# A nanobody against an ArsR-type helix-turn-helix protein

## The starting design and how it sits

The starting design is a nanobody (VHH) that sits against an HTH arsR-type domain-containing protein from Actinomycetota, using its framework, CDR2 and CDR3. All structures here are predictions, and every verdict on binding is computed from them rather than measured.

Target: MSIKPVVTQNTTAMTPGSDEGTFPTGPVAGVQQLLVALADPVRLEMVRRLRNTGVPMACAQLYDGINKSTATHHFKTLREAGITERLVIDGQTHQRLRADEVDAAVPGLLDSIVDSANREATARVGS

Starting nanobody: EVQLVESGGGLVQAGGSLRLFCAASGFTFSDFPTAWLRQAPGKRREWVALILPSGGTVYADSVKDRFTISRDNAKNTVSLQMNSLKPEDTAIYFCARITEHPDMLWGQGTQVTVSS

The predicted pose of the binder on its target:
Amino acid sequence: MSIKPVVTQNTTAMTPGSDEGTFPTGPVAGVQQLLVALADPVRLEMVRRLRNTGVPMACAQLYDGINKSTATHHFKTLREAGITERLVIDGQTHQRLRADEVDAAVPGLLDSIVDSANREATARVGS
Amino acid sequence: EVQLVESGGGLVQAGGSLRLFCAASGFTFSDFPTAWLRQAPGKRREWVALILPSGGTVYADSVKDRFTISRDNAKNTVSLQMNSLKPEDTAIYFCARITEHPDMLWGQGTQVTVSS
Repeated sequence: MSIKPVVTQNTTAMTPGSDEGTFPTGPVAGVQQLLVALADPVRLEMVRRLRNTGVPMACAQLYDGINKSTATHHFKTLREAGITERLVIDGQTHQRLRADEVDAAVPGLLDSIVDSANREATARVGS
Repeated sequence: EVQLVESGGGLVQAGGSLRLFCAASGFTFSDFPTAWLRQAPGKRREWVALILPSGGTVYADSVKDRFTISRDNAKNTVSLQMNSLKPEDTAIYFCARITEHPDMLWGQGTQVTVSS
């Protein structure tokens, strides 16, 4: 018996066939790809905001001063590295930081980088 | 003037249920996304559930199908119904409002303890 899993889907806590639900991200990438994904000021800010709040956030809350198409490319880079996953809630795309998964793959990375980014953000406001 | 106050925590046996409440003053819950988060001893705070102004909801995988977030606009409260509680649900539970520049306004938290 040849079973081709016709797509019904591999996901699925949610109702597939709509834009709603959680869209699984593959495993966290190796350390080099993680570093490349985080080495961009826009992506670092996205991760800083996600880590600081600790909740899924609407995509528009994660960037300023760039267009949506540029932001979408950045979200894709973070998802391909396994750092974030995409959720759609009431037709609005959100991103969730896969903090536990990244912490398990590279202990201490997120805290070190986000704490430094937070200090830089505070210094900019103070000047 | 702007405050969130959580209530409804307590001690419950595994398999039991609790309902938590979050009351707001100084703002209207239906204008903002609201989350429940929890922090167990020695662990980082983690989100549990989120409700949007539109009423859409999403849950962390660990609580899906056991917990329900809801909002009562007439009372200006958000609640979390917790069913089938497990010892690993033991934590301080926080209600939080999320704003446009992502700030979080938190309450002081309410303790939930689930005994085996």

Residues are numbered sequentially along each chain, not by an antibody scheme.

In the framework, Leu37 and Trp47 cover target Val55, and Trp47 also reaches target Pro56 and Arg96. Binder Arg44 forms salt bridges with target Asp103 and Asp111 while lying against the like-charged target Arg51. In CDR2, Leu52 and Val58 rest on target Ile89, and Ser54 and the Gly56 backbone hydrogen-bond to target Asp90. In CDR3, Ile98 meets target Val55, the Thr99 backbone bonds to target Gln61, Pro102 lies on target Arg49 and Met57, and Met104 covers target Thr53.

Each step is compared with the incumbent, the best design so far.

## Around target Val55 and Arg49

Step 1, Ala35Gly/Leu50Ile, is predicted to weaken binding greatly. In the starting design, binder Ala35 grazes target Val55, and binder Leu50 grazes target Pro56 and Ile89. The variant cannot be placed reliably, so no new contacts explain the loss. Glycine's flexibility or isoleucine's branching may disturb this face of the nanobody.

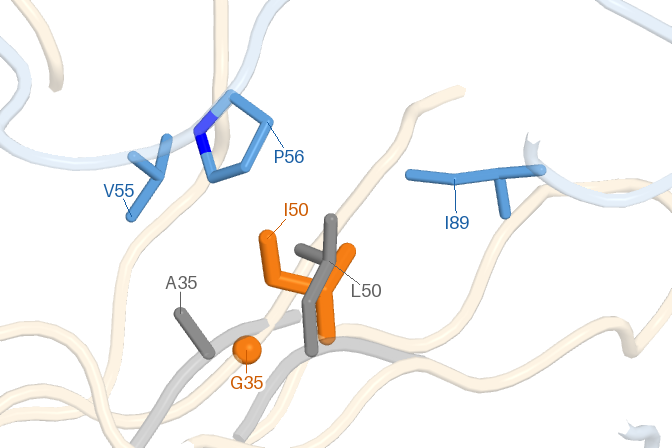
Ala35Gly/Leu50Ile beside target Val55, Pro56 and Ile89, with old side chains gray, new ones orange and target residues blue. Here and below, any dashes link polar atoms that lie close in one sampled model; the description keeps to bonds found in a majority of the models.

Step 2 is Pro102Phe, and computed binding goes up. Proline lies on target Arg49 and Met57, whereas phenylalanine lies on target Arg49 and Gln61. Binder Ile98 gains target Thr53, although the backbone hydrogen bonds from binder Gly56 and Thr99 disappear. A broad ring plausibly covers the long arginine and glutamine side chains better than proline can. Phe102 is carried forward.

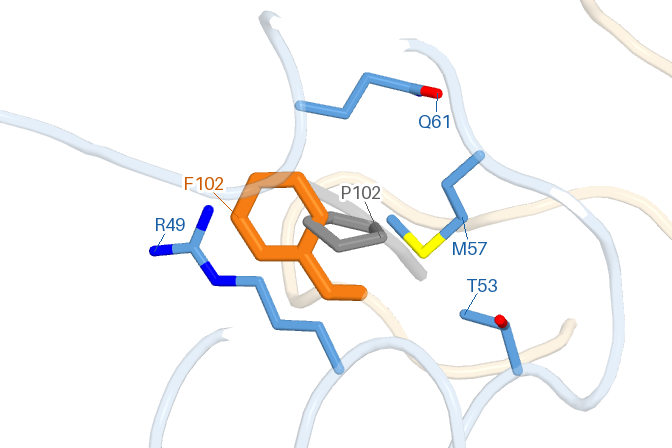
Pro102Phe among target Arg49, Thr53, Met57 and Gln61.

## CDR2 at target Asp90

Step 3, Ser54Met/Phe102Tyr, leaves predicted binding about level. Methionine gives up serine's hydrogen bond and only brushes target Asp90, but binder Leu52 and the Gly56 backbone now engage that aspartate, perhaps compensating. Tyrosine keeps the ring's contacts with target Arg49 and Gln61. The incumbent stays.

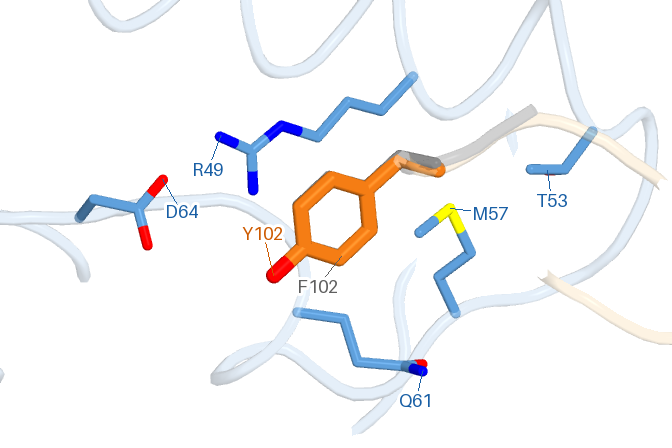
Phe102Tyr with target Arg49, Thr53, Met57, Gln61 and Asp64.

With Ser54Ile alone in step 4, expected affinity is again essentially unchanged. Isoleucine leans on target Asp90 without serine's hydrogen bond, and the same Leu52 and Gly56 contacts appear on the binder side. The hydroxyl seems dispensable when neighbouring residues take up the aspartate. The incumbent keeps Ser54.

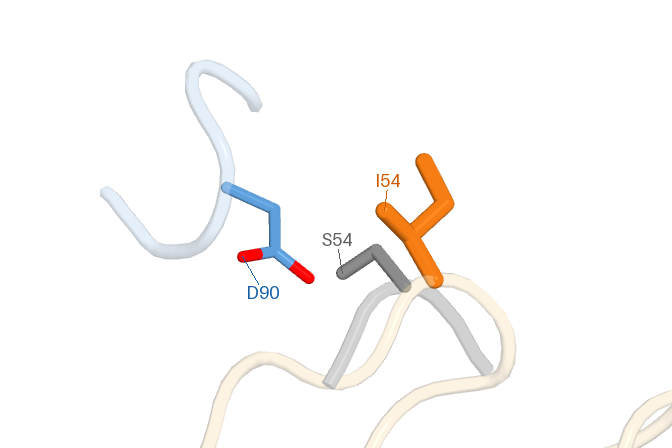
Ser54Ile next to target Asp90.

## CDR3 at target Asn52 and Thr53

In step 5, Met104Ser, the modelled interface deteriorates sharply. Methionine covers target Thr53 and Val55, while serine makes no lasting contact. A salt bridge regained between binder Arg44 and target Asp103 does not make up the difference. Serine is probably too short and polar for the methyl groups of this patch, and Met104 stays.

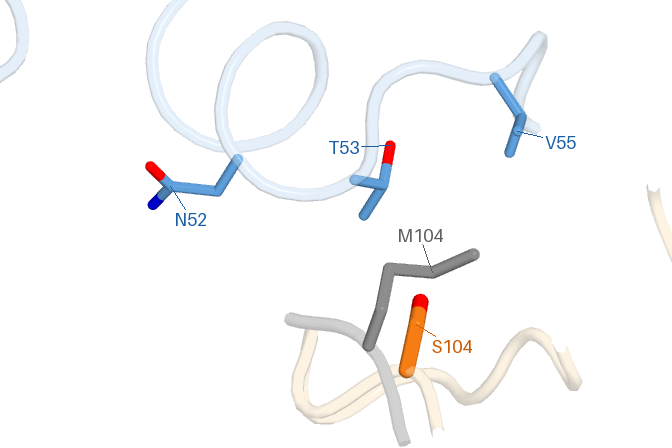
Met104Ser near target Asn52, Thr53 and Val55.

Step 6, Gly56Asn/Asp103Tyr, is expected to reduce affinity substantially. Both original binder residues only skim the target. Asn56 now touches and hydrogen-bonds to target Asp90, and Tyr103 lies against target Asn52 and Asn118, bonding to the latter. However, the nanobody shifts: Leu37 leaves target Val55, Phe102 leaves target Gln61, and Arg44 trades target Asp111 for target Asp100 and Asp103. Those losses apparently outweigh the local gains, and the pair is dropped.

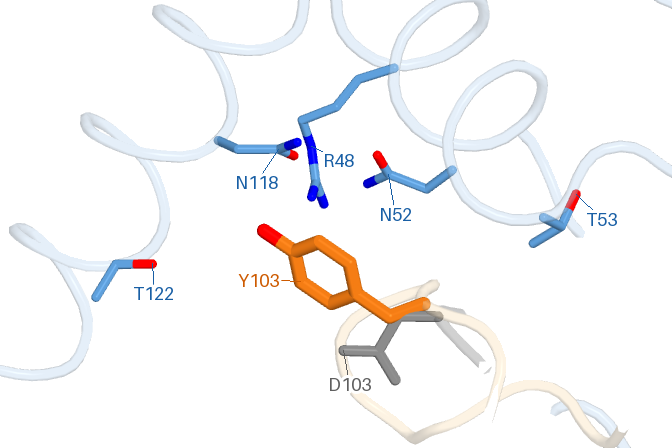
Binder Asp103Tyr with target Arg48, Asn52, Thr53, Asn118 and Thr122.

## The face over target Pro56 and Ile89

Step 7 combines Ala35Gly/Thr57Val, and computed binding falls steeply. The incumbent's Ala35 and Thr57 make only glancing contact with target Val55 and Ile89, respectively, and the variant has no dependable placement. Sharing Ala35Gly with step 1 makes glycine a suspect, although neither step isolates it.

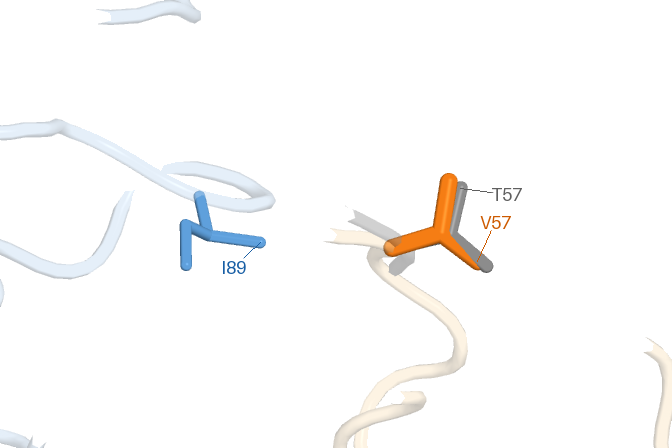
Thr57Val near target Ile89, with the variant overlaid on the incumbent's pose.

Leu50Trp/Val58Tyr, step 8, is predicted to diminish binding severely. Binder Leu50 rests on target Pro56 in the incumbent, and binder Val58 on target Ile89. With both aromatics present, the prediction settles on no trustworthy arrangement. Crowding is a reasonable guess, but there are no new contacts to confirm it.

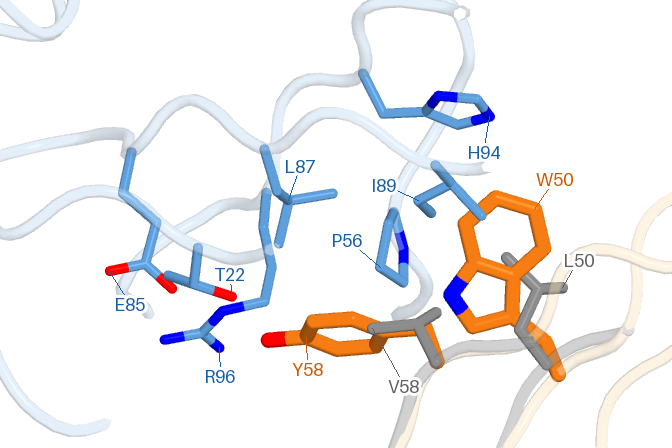
Leu50Trp/Val58Tyr overlaid on the incumbent's pose, near target Pro56, Leu87, Ile89, His94 and Arg96.

Step 9 tries Leu50Met/Gly56Ile, and the modelled interface deteriorates markedly. Methionine contacts target Val55 where leucine contacts target Pro56, and isoleucine presses on target Asp90, which glycine only skims. The binder moves, and its Trp47 loses target Arg96. Both variants that replace Gly56 shift the pose, hinting that this turn prefers glycine, though each carries another replacement. The step 2 design remains the incumbent.

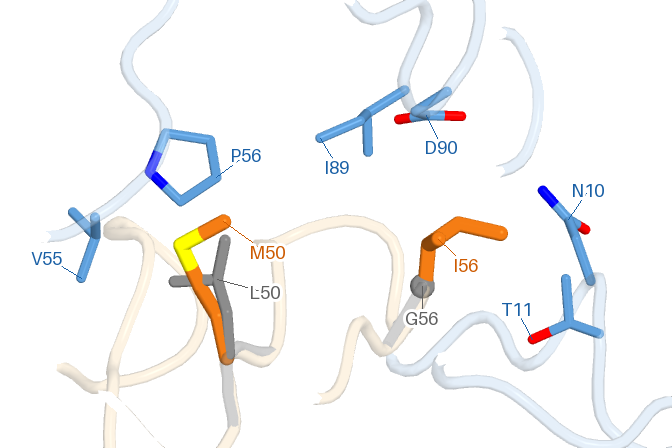
Leu50Met/Gly56Ile near target Val55, Pro56, Ile89 and Asp90, with the old binder overlaid on the new pose.

## CDR3 along the target helix

Step 10, Asp103Tyr/Met104Leu, is predicted to strengthen binding. Binder Asp103 hardly reaches target Thr53, whereas tyrosine lies on target Asn52 and hydrogen-bonds to target Asn118, now without the shift seen in step 6. Leucine gives up target Val55 but keeps target Thr53 covered, as serine does not. Binder Leu52 also gains target His94, and binder Ile98 gains target Met57. The credit cannot be divided, and both replacements enter the incumbent.

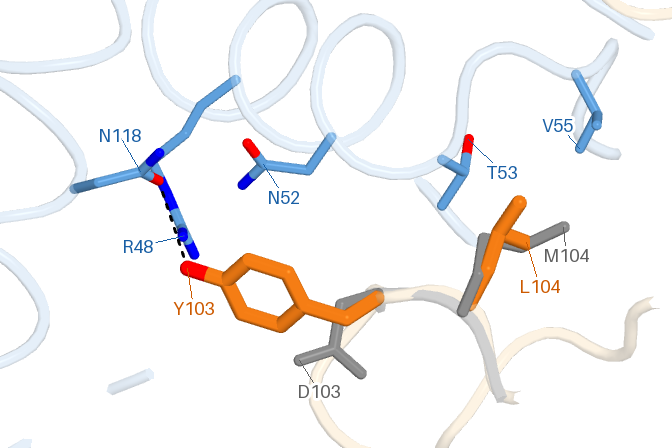
Asp103Tyr/Met104Leu with target Arg48, Asn52, Thr53, Val55 and Asn118.

With Gly55Ser/Phe102Ile in step 11, computed binding goes down by a wide margin. Isoleucine loses the ring's hold on target Arg49 and Met57 and merely grazes target Thr53, while serine loses glycine's faint contact with target Asp90. As the pose shifts, binder Ile98 leaves target Thr53 and Met57, and binder Tyr103 loses its hydrogen bond. The ring may brace CDR3 as a whole, although Gly55Ser could contribute. Neither is kept.

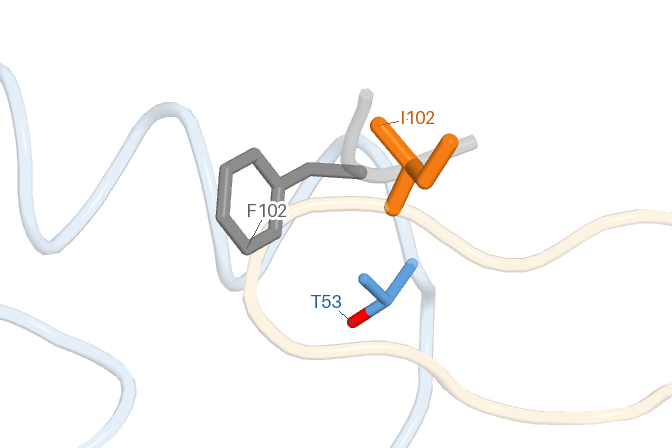
Phe102Ile near target Thr53, with the old binder overlaid on the new pose.

## CDR1, CDR2 and the target strands

Step 12, Ala35Ile/Leu52Phe, is expected to reduce affinity greatly. Isoleucine bears more fully on target Val55 than alanine does, and phenylalanine retains leucine's partners, target Ile89 and His94. The nanobody repositions, bringing its Asp31 and Phe32 to target Gln61 and its Leu50 to target Val55. Meanwhile framework Leu37, Arg44 and Trp47 lose target Val55, Asp111 and Arg96, respectively. The added bulk may lever the framework out of place.

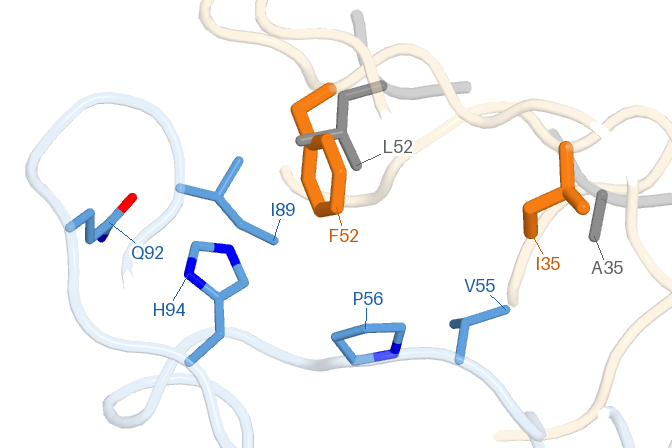
Ala35Ile/Leu52Phe with target Val55, Pro56, Ile89, Gln92 and His94.

In step 13, Val58Pro/Phe102Tyr, predicted binding weakens sharply. Proline still meets target Ile89, tyrosine still meets target Arg49 and Met57, and binder Leu52 loses target His94, which hardly explains so large a fall. Since tyrosine is tolerated in step 3, proline is the likelier cause: lacking a backbone NH, it may distort the binder's strand. The step 10 design stands.

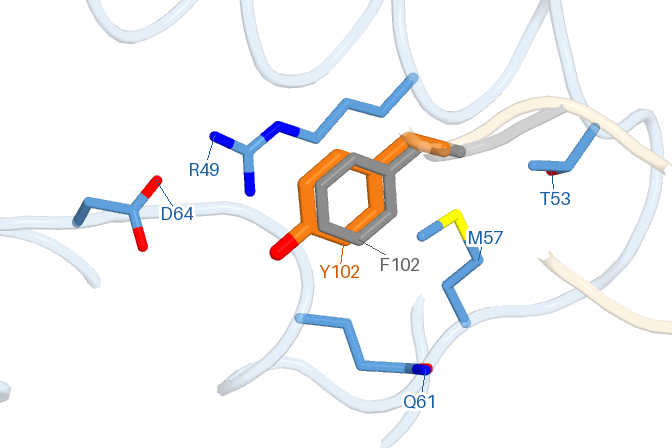
Phe102Tyr beside target Arg49, Thr53, Met57, Gln61 and Asp64.

Step 14 introduces Thr34Ile/Val58Ala, and the modelled interface improves. Neither threonine nor isoleucine at binder position 34 holds a contact with the target, and alanine touches target Ile89 just as valine does, so the contacts leave the gain unexplained. Better internal packing or an easier fit against the target strand is possible. Both replacements are carried forward.

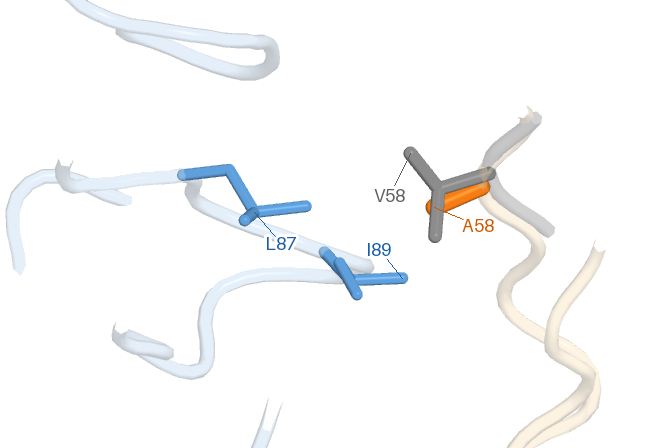
Val58Ala beside target Leu87 and Ile89.

## The edge at target Asn118

Step 15, Tyr103Thr, makes no appreciable difference to computed binding. Threonine gives up tyrosine's contact with target Asn52 and its hydrogen bond to target Asn118, and only brushes target Thr53. Those tyrosine contacts therefore seem to add little, and the gain in step 10 may owe more to Leu104 or to removing the binder's aspartate. The incumbent keeps Tyr103.

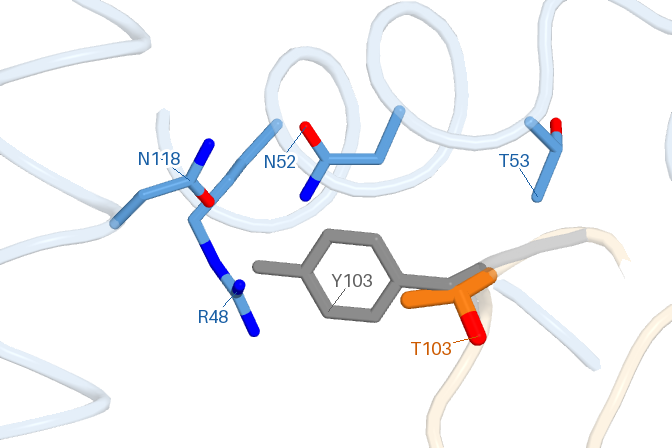
Tyr103Thr with target Arg48, Asn52, Thr53 and Asn118.

## The whole interface

The best design is that of step 14, carrying Thr34Ile/Val58Ala/Pro102Phe/Asp103Tyr/Met104Leu. Its interface is modelled with confidence, and it is predicted to bind far more strongly than the starting design.

Final nanobody: EVQLVESGGGLVQAGGSLRLFCAASGFTFSDFPIAWLRQAPGKRREWVALILPSGGTAYADSVKDRFTISRDNAKNTVSLQMNSLKPEDTAIYFCARITEHFYLLWGQGTQVTVSS

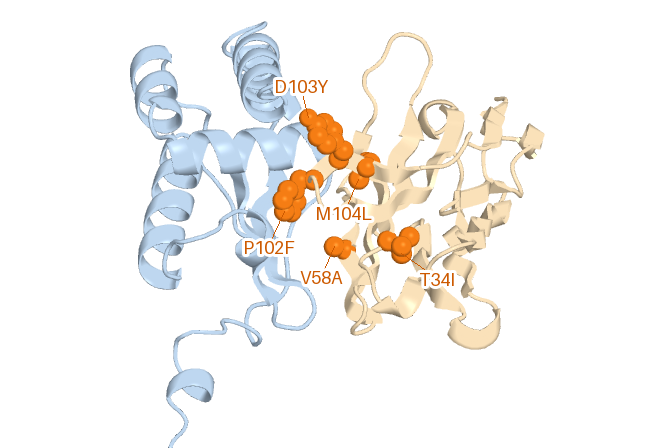
The final complex, with the target pale blue, the binder pale orange and side chains that differ from the start as orange spheres.

The predictions favor a binder that surrounds target Val55 with nonpolar side chains, here Leu37, Trp47 and Ile98, while its Arg44 pairs with target Asp111. The clearest evidence concerns CDR3: an aromatic ring at binder position 102 over target Arg49, and a hydrophobic side chain at 104 long enough to cover target Thr53. At target Ile89, modest aliphatic residues such as binder Leu52 and Ala58 are favored, the latter together with Ile34. Binder positions 54 and 103 are more permissive, and their hydrogen bonds appear optional.

The predictions disfavor serine at binder position 104. Paired replacements also argue, less conclusively, against losing the ring at 102, putting proline or tyrosine at 58, or altering binder Ala35, Leu50, Gly55 and Gly56. Throughout, they favor keeping the nanobody seated as it is over gaining local contacts that move it.